A tyrosine on a helix, with a histidine one turn further along, marks this site on the polymerase nucleotidyl transferase domain-containing protein from the DPANN group. Against it sits a minibinder of 72 residues. All structures and effects described here come from computation, and none from experiment.

Target sequence: MEPVESRLLGVFYMNPMGQFHIRQIGRETGLDTKTVMKHLKNFARKGIVFRKKEKNSFPFYEANRHSALFRYGKTHALLEKIYESGLIGHLEKELEPKAIVLFGSVRKGTYHEKSDIDIFVQAKKRKMDLPYYEKKLKHRISLFFEESPQQLSRGLLQNIYNGIVLSGELEL

Starting binder: SYILLMMEIASAKSVKEIMKLIRKLMKKAKKLPKALKRYLKDVVNGLIDHNKESINLDDEDVEELKELVESN

Computed backbone of the complex, before any changes:
């Protein structure tokens, strides 16, 4: 069972631009209001979320997207699910790549529910459908193939260089 | 949960407290895949740099804490 903190933060991770009332968070997580309030108060104190109240309205919460702590937790949460899904082992077996590198919005902690999981695969390009993993992870998976990283555009290469090496070794 | 430990490290008030939390986090992470463990170490190193500014750690404290991270 996923920890309460992870379930609550998942609401913000999947819709980081969202503004959520306590009752809405309770409905999305299946948690009672008292539990939601307790954890949101702690997250707000730690600067991971903001509590805001406008005149004549109920208070709402929104992600502090500029918090490094928020982004770290967000990347870690999906990275853990990626490994638990078996995706990395599957890619290793099918593609025998020199390296697999996570980059893009998941690496940066800026992804949302419609974001792709961007994965660089240092191997020969191959069409590969991953519906099982996409369903399990609730994100589309974009594979970027290149045997020779120096052939990539400068911007893409920089993103991959700053990525998380999931398998193998990235040699530039 | 790892996020709770990250939060505790980020808000810690002393070198001793940070050391305890690092040991607890790295023990919890012992069986994680190498890449995920590497990522967690990078996160903790970033949190130590944050703590340097917020609670005025000197360079020796930072080095000691980062050595603890890497030794696990």

The binder's first helix lays Tyr2 and Met6 against target His76, and Met7 against a patch that includes target Phe43 and Ile48. Its third helix brings Val43 and Leu47 onto target Tyr72, Tyr39 among target Thr75, His76, Leu79 and Ile164, and Ala35 up to target Tyr83. Each mutant is made from the best design so far, the parent sequence, and judged against it.

L47M, when placed in the parent sequence, shifts predicted binding very unfavorably. Leu47, on the binder's third helix, rests on target Tyr72, whereas methionine finds no steady partner. Binder Tyr39 also loses its hydrogen bond to the Tyr72 backbone, and binder Met6 leaves target His76. Perhaps a branched leucine seats against the ring better than a flexible chain does. Leucine stays.

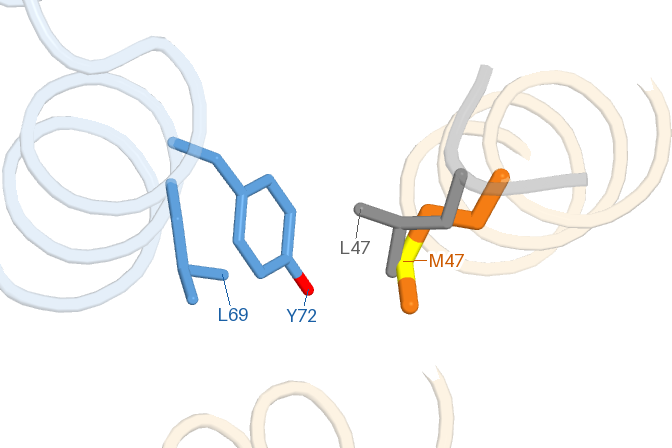
L47M beside target Leu69 and Tyr72, with the old side chain in gray, the new one in orange and target residues in blue. Only one of the repeated predictions is pictured each time, with dashes for its possible hydrogen bonds; the text goes by what most predictions agree on, which may be fewer bonds.

With L32R, the modelled interaction is reinforced. Leu32, in the loop before the binder's third helix, has no lasting contact with the target, but arginine forms a salt bridge with target Glu80, a plausible source of the gain. Elsewhere, binder Ile3 reaches target Ile48, and binder Arg38 hydrogen-bonds to the backbone of target Val165. This mutant becomes the parent sequence.

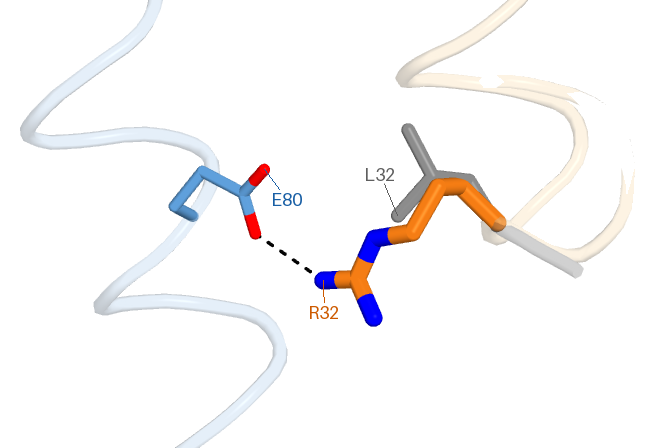
L32R shown with target Glu80.

When A10W and L36Q are applied together, contact with the target is expected to weaken sharply. On the binder's first helix, Trp10 keeps alanine's contact with target Leu69, adding target Ala68 and a hydrogen bond to the backbone of target Lys46. On the third, Leu36 lies against target Leu79, Glu80 and Tyr83, of which glutamine holds only the last. A polar amide may suit that largely hydrophobic surface poorly, or the tryptophan may be too bulky. The pair cannot separate these ideas, and neither replacement is kept.

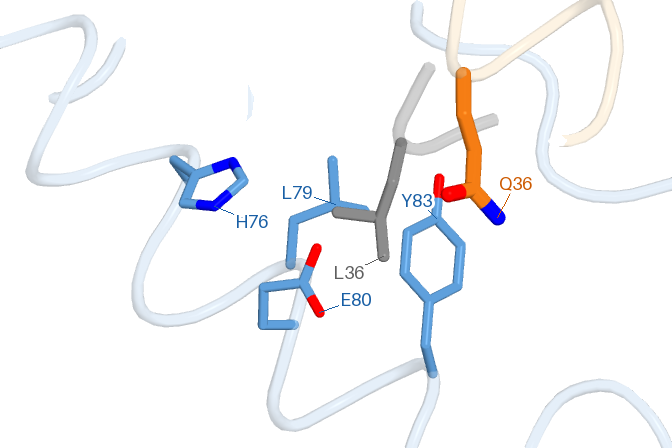
L36Q among target His76, Leu79, Glu80 and Tyr83.

P33I greatly weakens predicted binding. Binder Pro33 sits in the loop leading into the third helix and leans on target Tyr83. With isoleucine, the binder cannot be placed reliably on the target, so there are no new contacts to read. Proline restricts the backbone, and the loop may depend on that stiffness. Proline is retained.

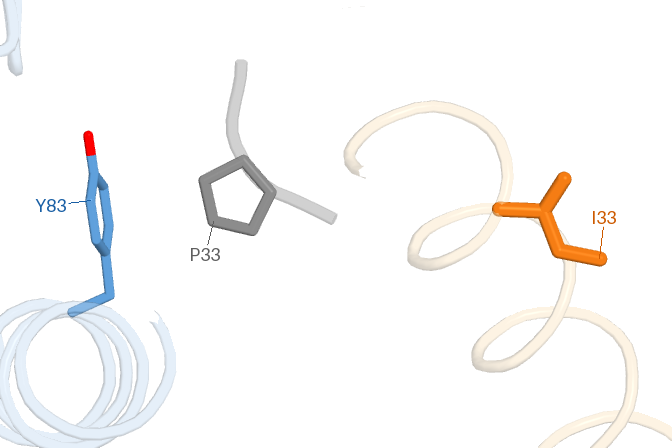
P33I near target Tyr83, with the mutant laid onto the earlier design's pose.

Relative to the parent sequence, A35R makes the computed interaction much weaker. Ala35, near the start of the binder's third helix, fits against target Tyr83 and Leu166. The arginine mutant yields no trustworthy arrangement of the complex and is dropped. A long, charged side chain probably cannot be accommodated where a methyl group sits.

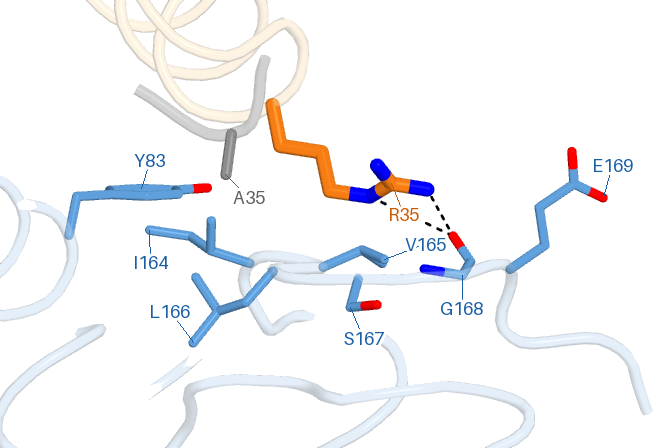
A35R with target Tyr83 and the stretch from Ile164 to Glu169.

D42S against the parent sequence comes out far weaker in the prediction. Asp42, on the binder's third helix, only grazes target Arg107, and serine does the same, so the contacts do not explain the result. Losing a negative charge near that arginine could matter, since electrostatic attraction needs no close packing. Aspartate remains.

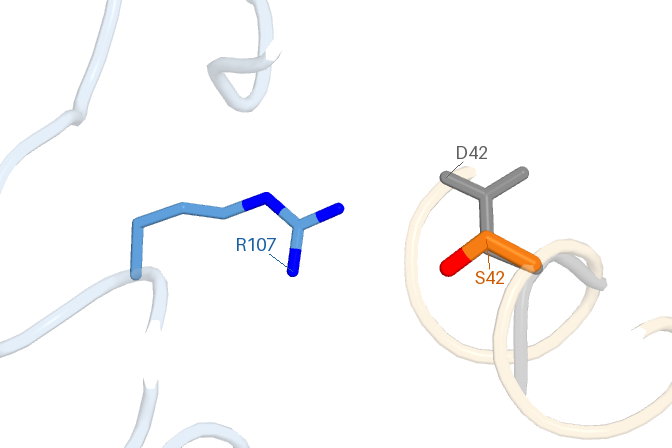
D42S next to target Arg107.

A35W, introduced into the parent sequence, moves modelled binding a long way in the unfavorable direction. Tryptophan keeps alanine's contact with target Tyr83 but loses target Leu166, and the whole binder shifts. Its Ser1 gains hydrogen bonds to target Ser6 and Glu80, while its Tyr2 leaves target His76 and its Ile3 trades target Leu9 and Ile48 for Ala77. As with arginine, size looks like the difficulty, and the replacement is discarded.

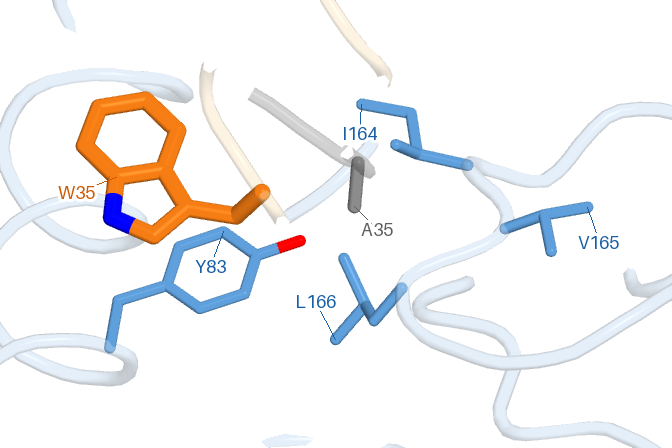
A35W with target Tyr83, Ile164, Val165 and Leu166.

Owing to R38Q, the predicted interaction is reinforced. Arg38, on the binder's third helix, donates a hydrogen bond to the backbone of target Val165, while glutamine makes no steady contact in this model. The contacts offer no reason for the improvement, although a shorter, neutral side chain might be easier to house here. Gln38 joins Arg32 in the parent sequence.

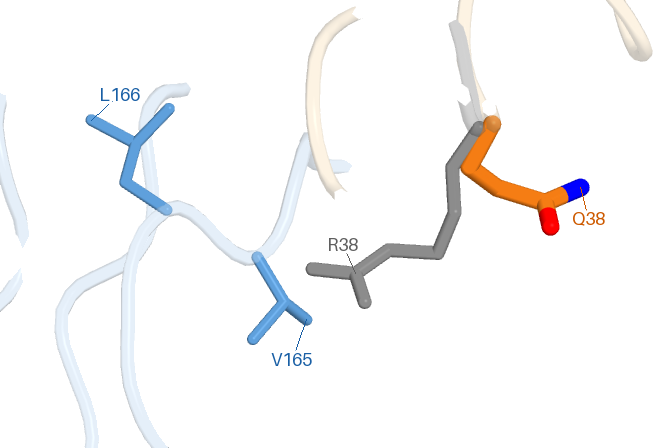
R38Q beside target Val165 and Leu166.

When R32E is applied, the hold on the target is predicted to weaken. The salt bridge from the binder's loop to target Glu80 gives way to two carboxylates close together, which should repel. Arginine has now outperformed both leucine and glutamate, supporting the idea that its positive charge is what helps, and it stays.

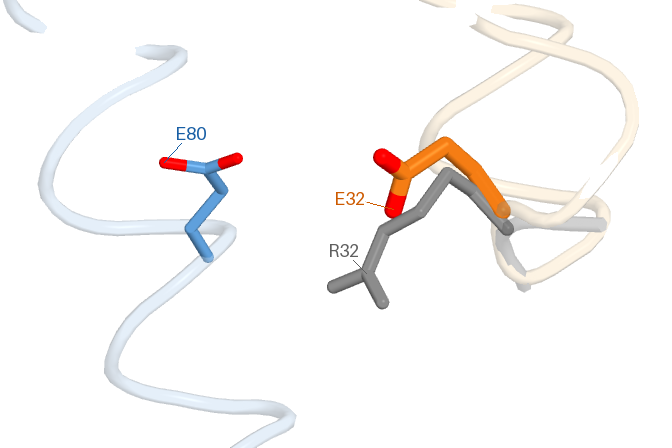
R32E shown with target Glu80.

V43F markedly weakens computed binding. Valine, on the binder's third helix, touches target Tyr72, and phenylalanine extends to target Ala68 and Leu69 as well. However, binder Tyr39, though now lying against target Tyr72, loses its hydrogen bond to that backbone and its contact with target Leu79. Binder Met6 also comes off target His76. The larger ring seems to make room at its neighbors' expense, so valine is kept.

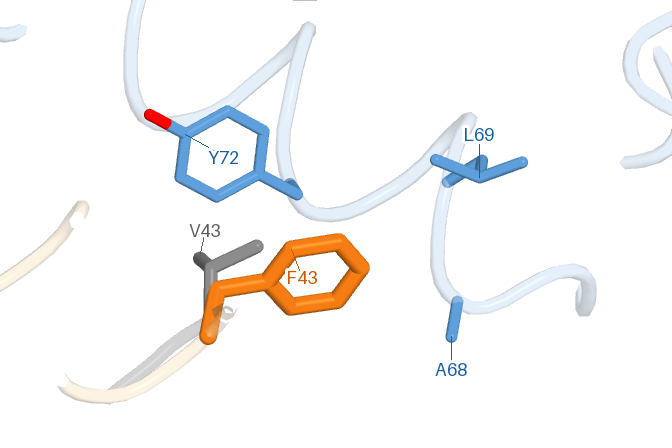
V43F among target Ala68, Leu69 and Tyr72.

Compared with the parent sequence, L4A together with M6L makes the modelled interaction far weaker. Both lie on the binder's first helix. Ala4 still meets target Glu5, as leucine does, but Leu6 gives up methionine's contact with target His76 and merely brushes target Leu69. Binder Leu40 and Leu47 also part from target His76 and Tyr72, respectively, suggesting a disturbance that spreads to the third helix. Neither replacement can be blamed alone, and both are dropped.

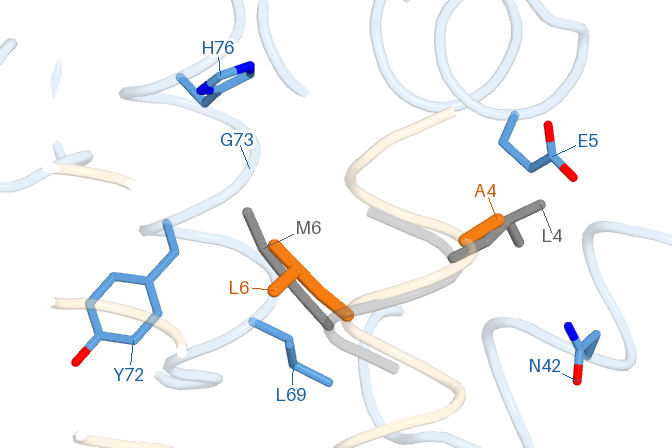
L4A and M6L with target residues including Glu5, Leu69, Tyr72 and His76.

A35G with L36I, set against the parent sequence, is predicted to be stronger. Binder Gly35 exchanges alanine's packing on target Tyr83 and Leu166 for a backbone hydrogen bond to Tyr83, while binder Ile36 keeps leucine's partners, target Leu79, Glu80 and Tyr83. Nearby, binder Lys34 gains a hydrogen bond to the backbone of target Gly168, and binder Tyr39 reaches target Arg107. Removing the methyl may let the helix settle closer, though isoleucine's different branching could contribute too. Both pass into the parent sequence.

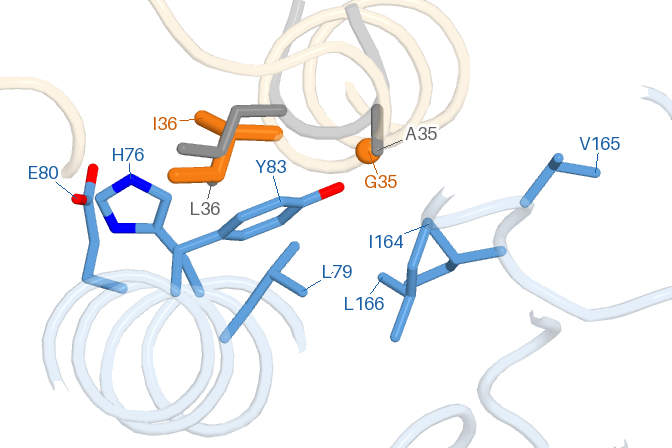
A35G and L36I with target residues including Leu79, Glu80, Tyr83 and Leu166.

G35M and Y39F, placed together in this parent sequence, shift predicted binding strongly for the worse. Binder Met35 lies against target Leu79 and Tyr83 but lacks glycine's hydrogen bond. Binder Phe39 keeps most of tyrosine's packing, losing target Arg107 and the hydrogen bond to the backbone of target Tyr72, and binder Leu47 slips off that same residue. Crowding at position 35 would fit the arginine and tryptophan results, but this mutant alone cannot establish it. The pair is set aside.

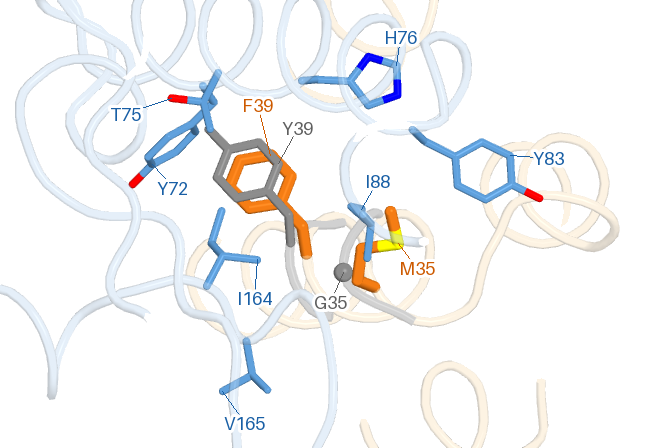
G35M and Y39F with target residues including Tyr72, His76, Tyr83 and Ile164.

With L47K, the computed interaction is badly undermined. Binder Leu47 covers part of target Tyr72, and with lysine the complex has no dependable geometry to inspect. Like methionine, lysine is flexible and unbranched, and it adds a charge where a compact hydrophobic group appears to be preferred. The parent sequence stands.

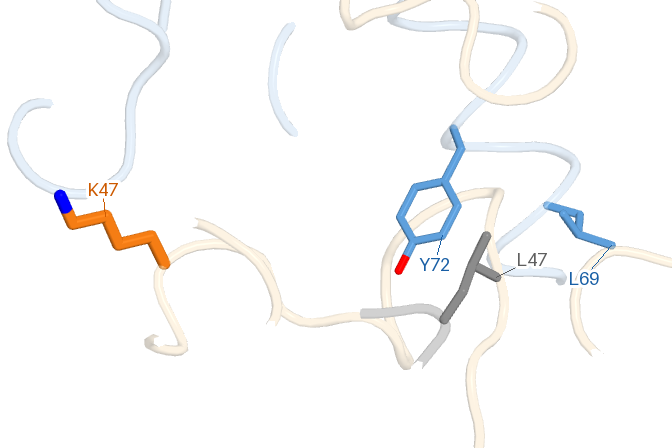
L47K near target Leu69 and Tyr72, with the mutant superimposed on the earlier design's pose.

When Y39F is applied alone, predicted binding persists essentially unchanged. The binder's ring still sits among target Tyr72, Thr75, His76, Leu79, Arg107 and Ile164, and only the hydroxyl's bond to the Tyr72 backbone goes. The ring therefore seems to do most of the work. This also points to G35M, alone or in combination, as the trouble in the earlier pair. With nothing gained, tyrosine stays.

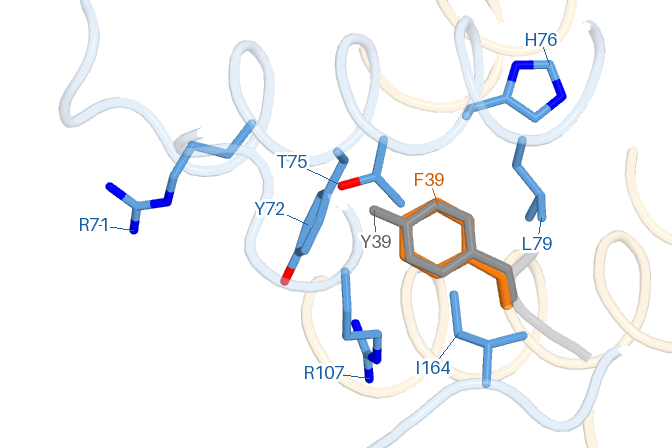
Y39F amid target Arg71, Tyr72, Thr75, His76, Leu79, Arg107 and Ile164.

S11D leaves modelled binding about where it was. Ser11, on the binder's first helix, hydrogen-bonds to target Lys46, whereas aspartate lies against the lysine and forms a salt bridge. The cost of stripping water from the charges may cancel their attraction. Serine is carried forward.

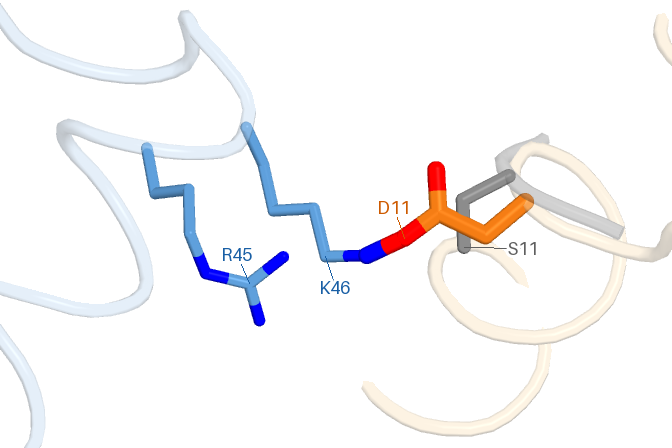
S11D beside target Arg45 and Lys46.

Relative to the parent sequence, L47S makes the predicted interaction much weaker. Leucine's contact with target Tyr72 has no readable counterpart, because the binder's placement becomes uncertain. Serine is presumably too short and polar to cover the aromatic ring, and it is not adopted.

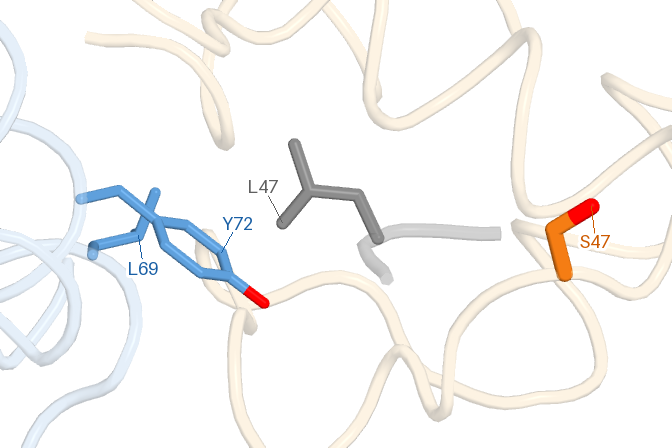
L47S near target Leu69 and Tyr72, with the mutant overlaid on the earlier design's pose.

The best design thus carries L32R, A35G, L36I and R38Q. It is predicted to bind far better than the starting binder, and its interface is modelled with confidence. In this complex, binder Gln38 does hydrogen-bond to the backbone of target Val165, and binder Asp42 forms a salt bridge with target Arg107.

Final binder: SYILLMMEIASAKSVKEIMKLIRKLMKKAKKRPKGIKQYLKDVVNGLIDHNKESINLDDEDVEELKELVESN

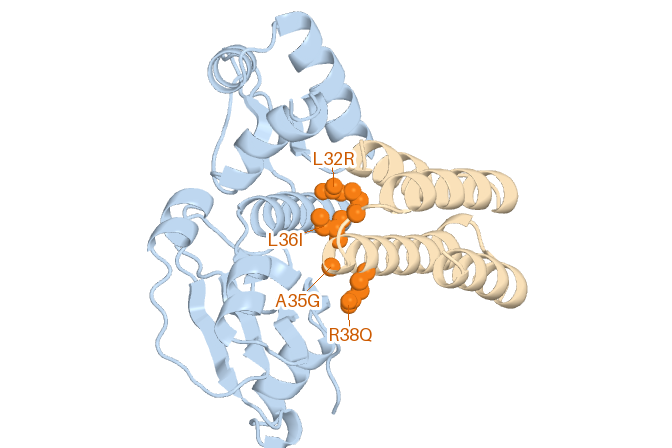
The whole final complex, with the target in pale blue, the binder in pale orange and side chains that differ from the start as orange spheres.

The predictions favor a closely fitted hydrophobic face on the binder's third helix, running along the target from Tyr72 to Tyr83. At the Tyr72 end they favor leucine at binder position 47, over methionine, lysine or serine, and valine at 43, over phenylalanine. In the middle, binder position 39 is served about equally by tyrosine or phenylalanine. At the Tyr83 end they prefer proline at binder position 33 and a very small residue at 35, with glycine there and isoleucine at 36 the best pairing tried.

Around that face, the models favor arginine at binder position 32 opposite target Glu80, aspartate at 42 near target Arg107, and glutamine over arginine at 38. The binder's first helix does better with Leu4 and Met6 left together, and accepts serine or aspartate at 11. The things to avoid are bulk at binder positions 35 and 43, a negative charge facing target Glu80, and replacements that win a local contact while unseating the rest of the interface.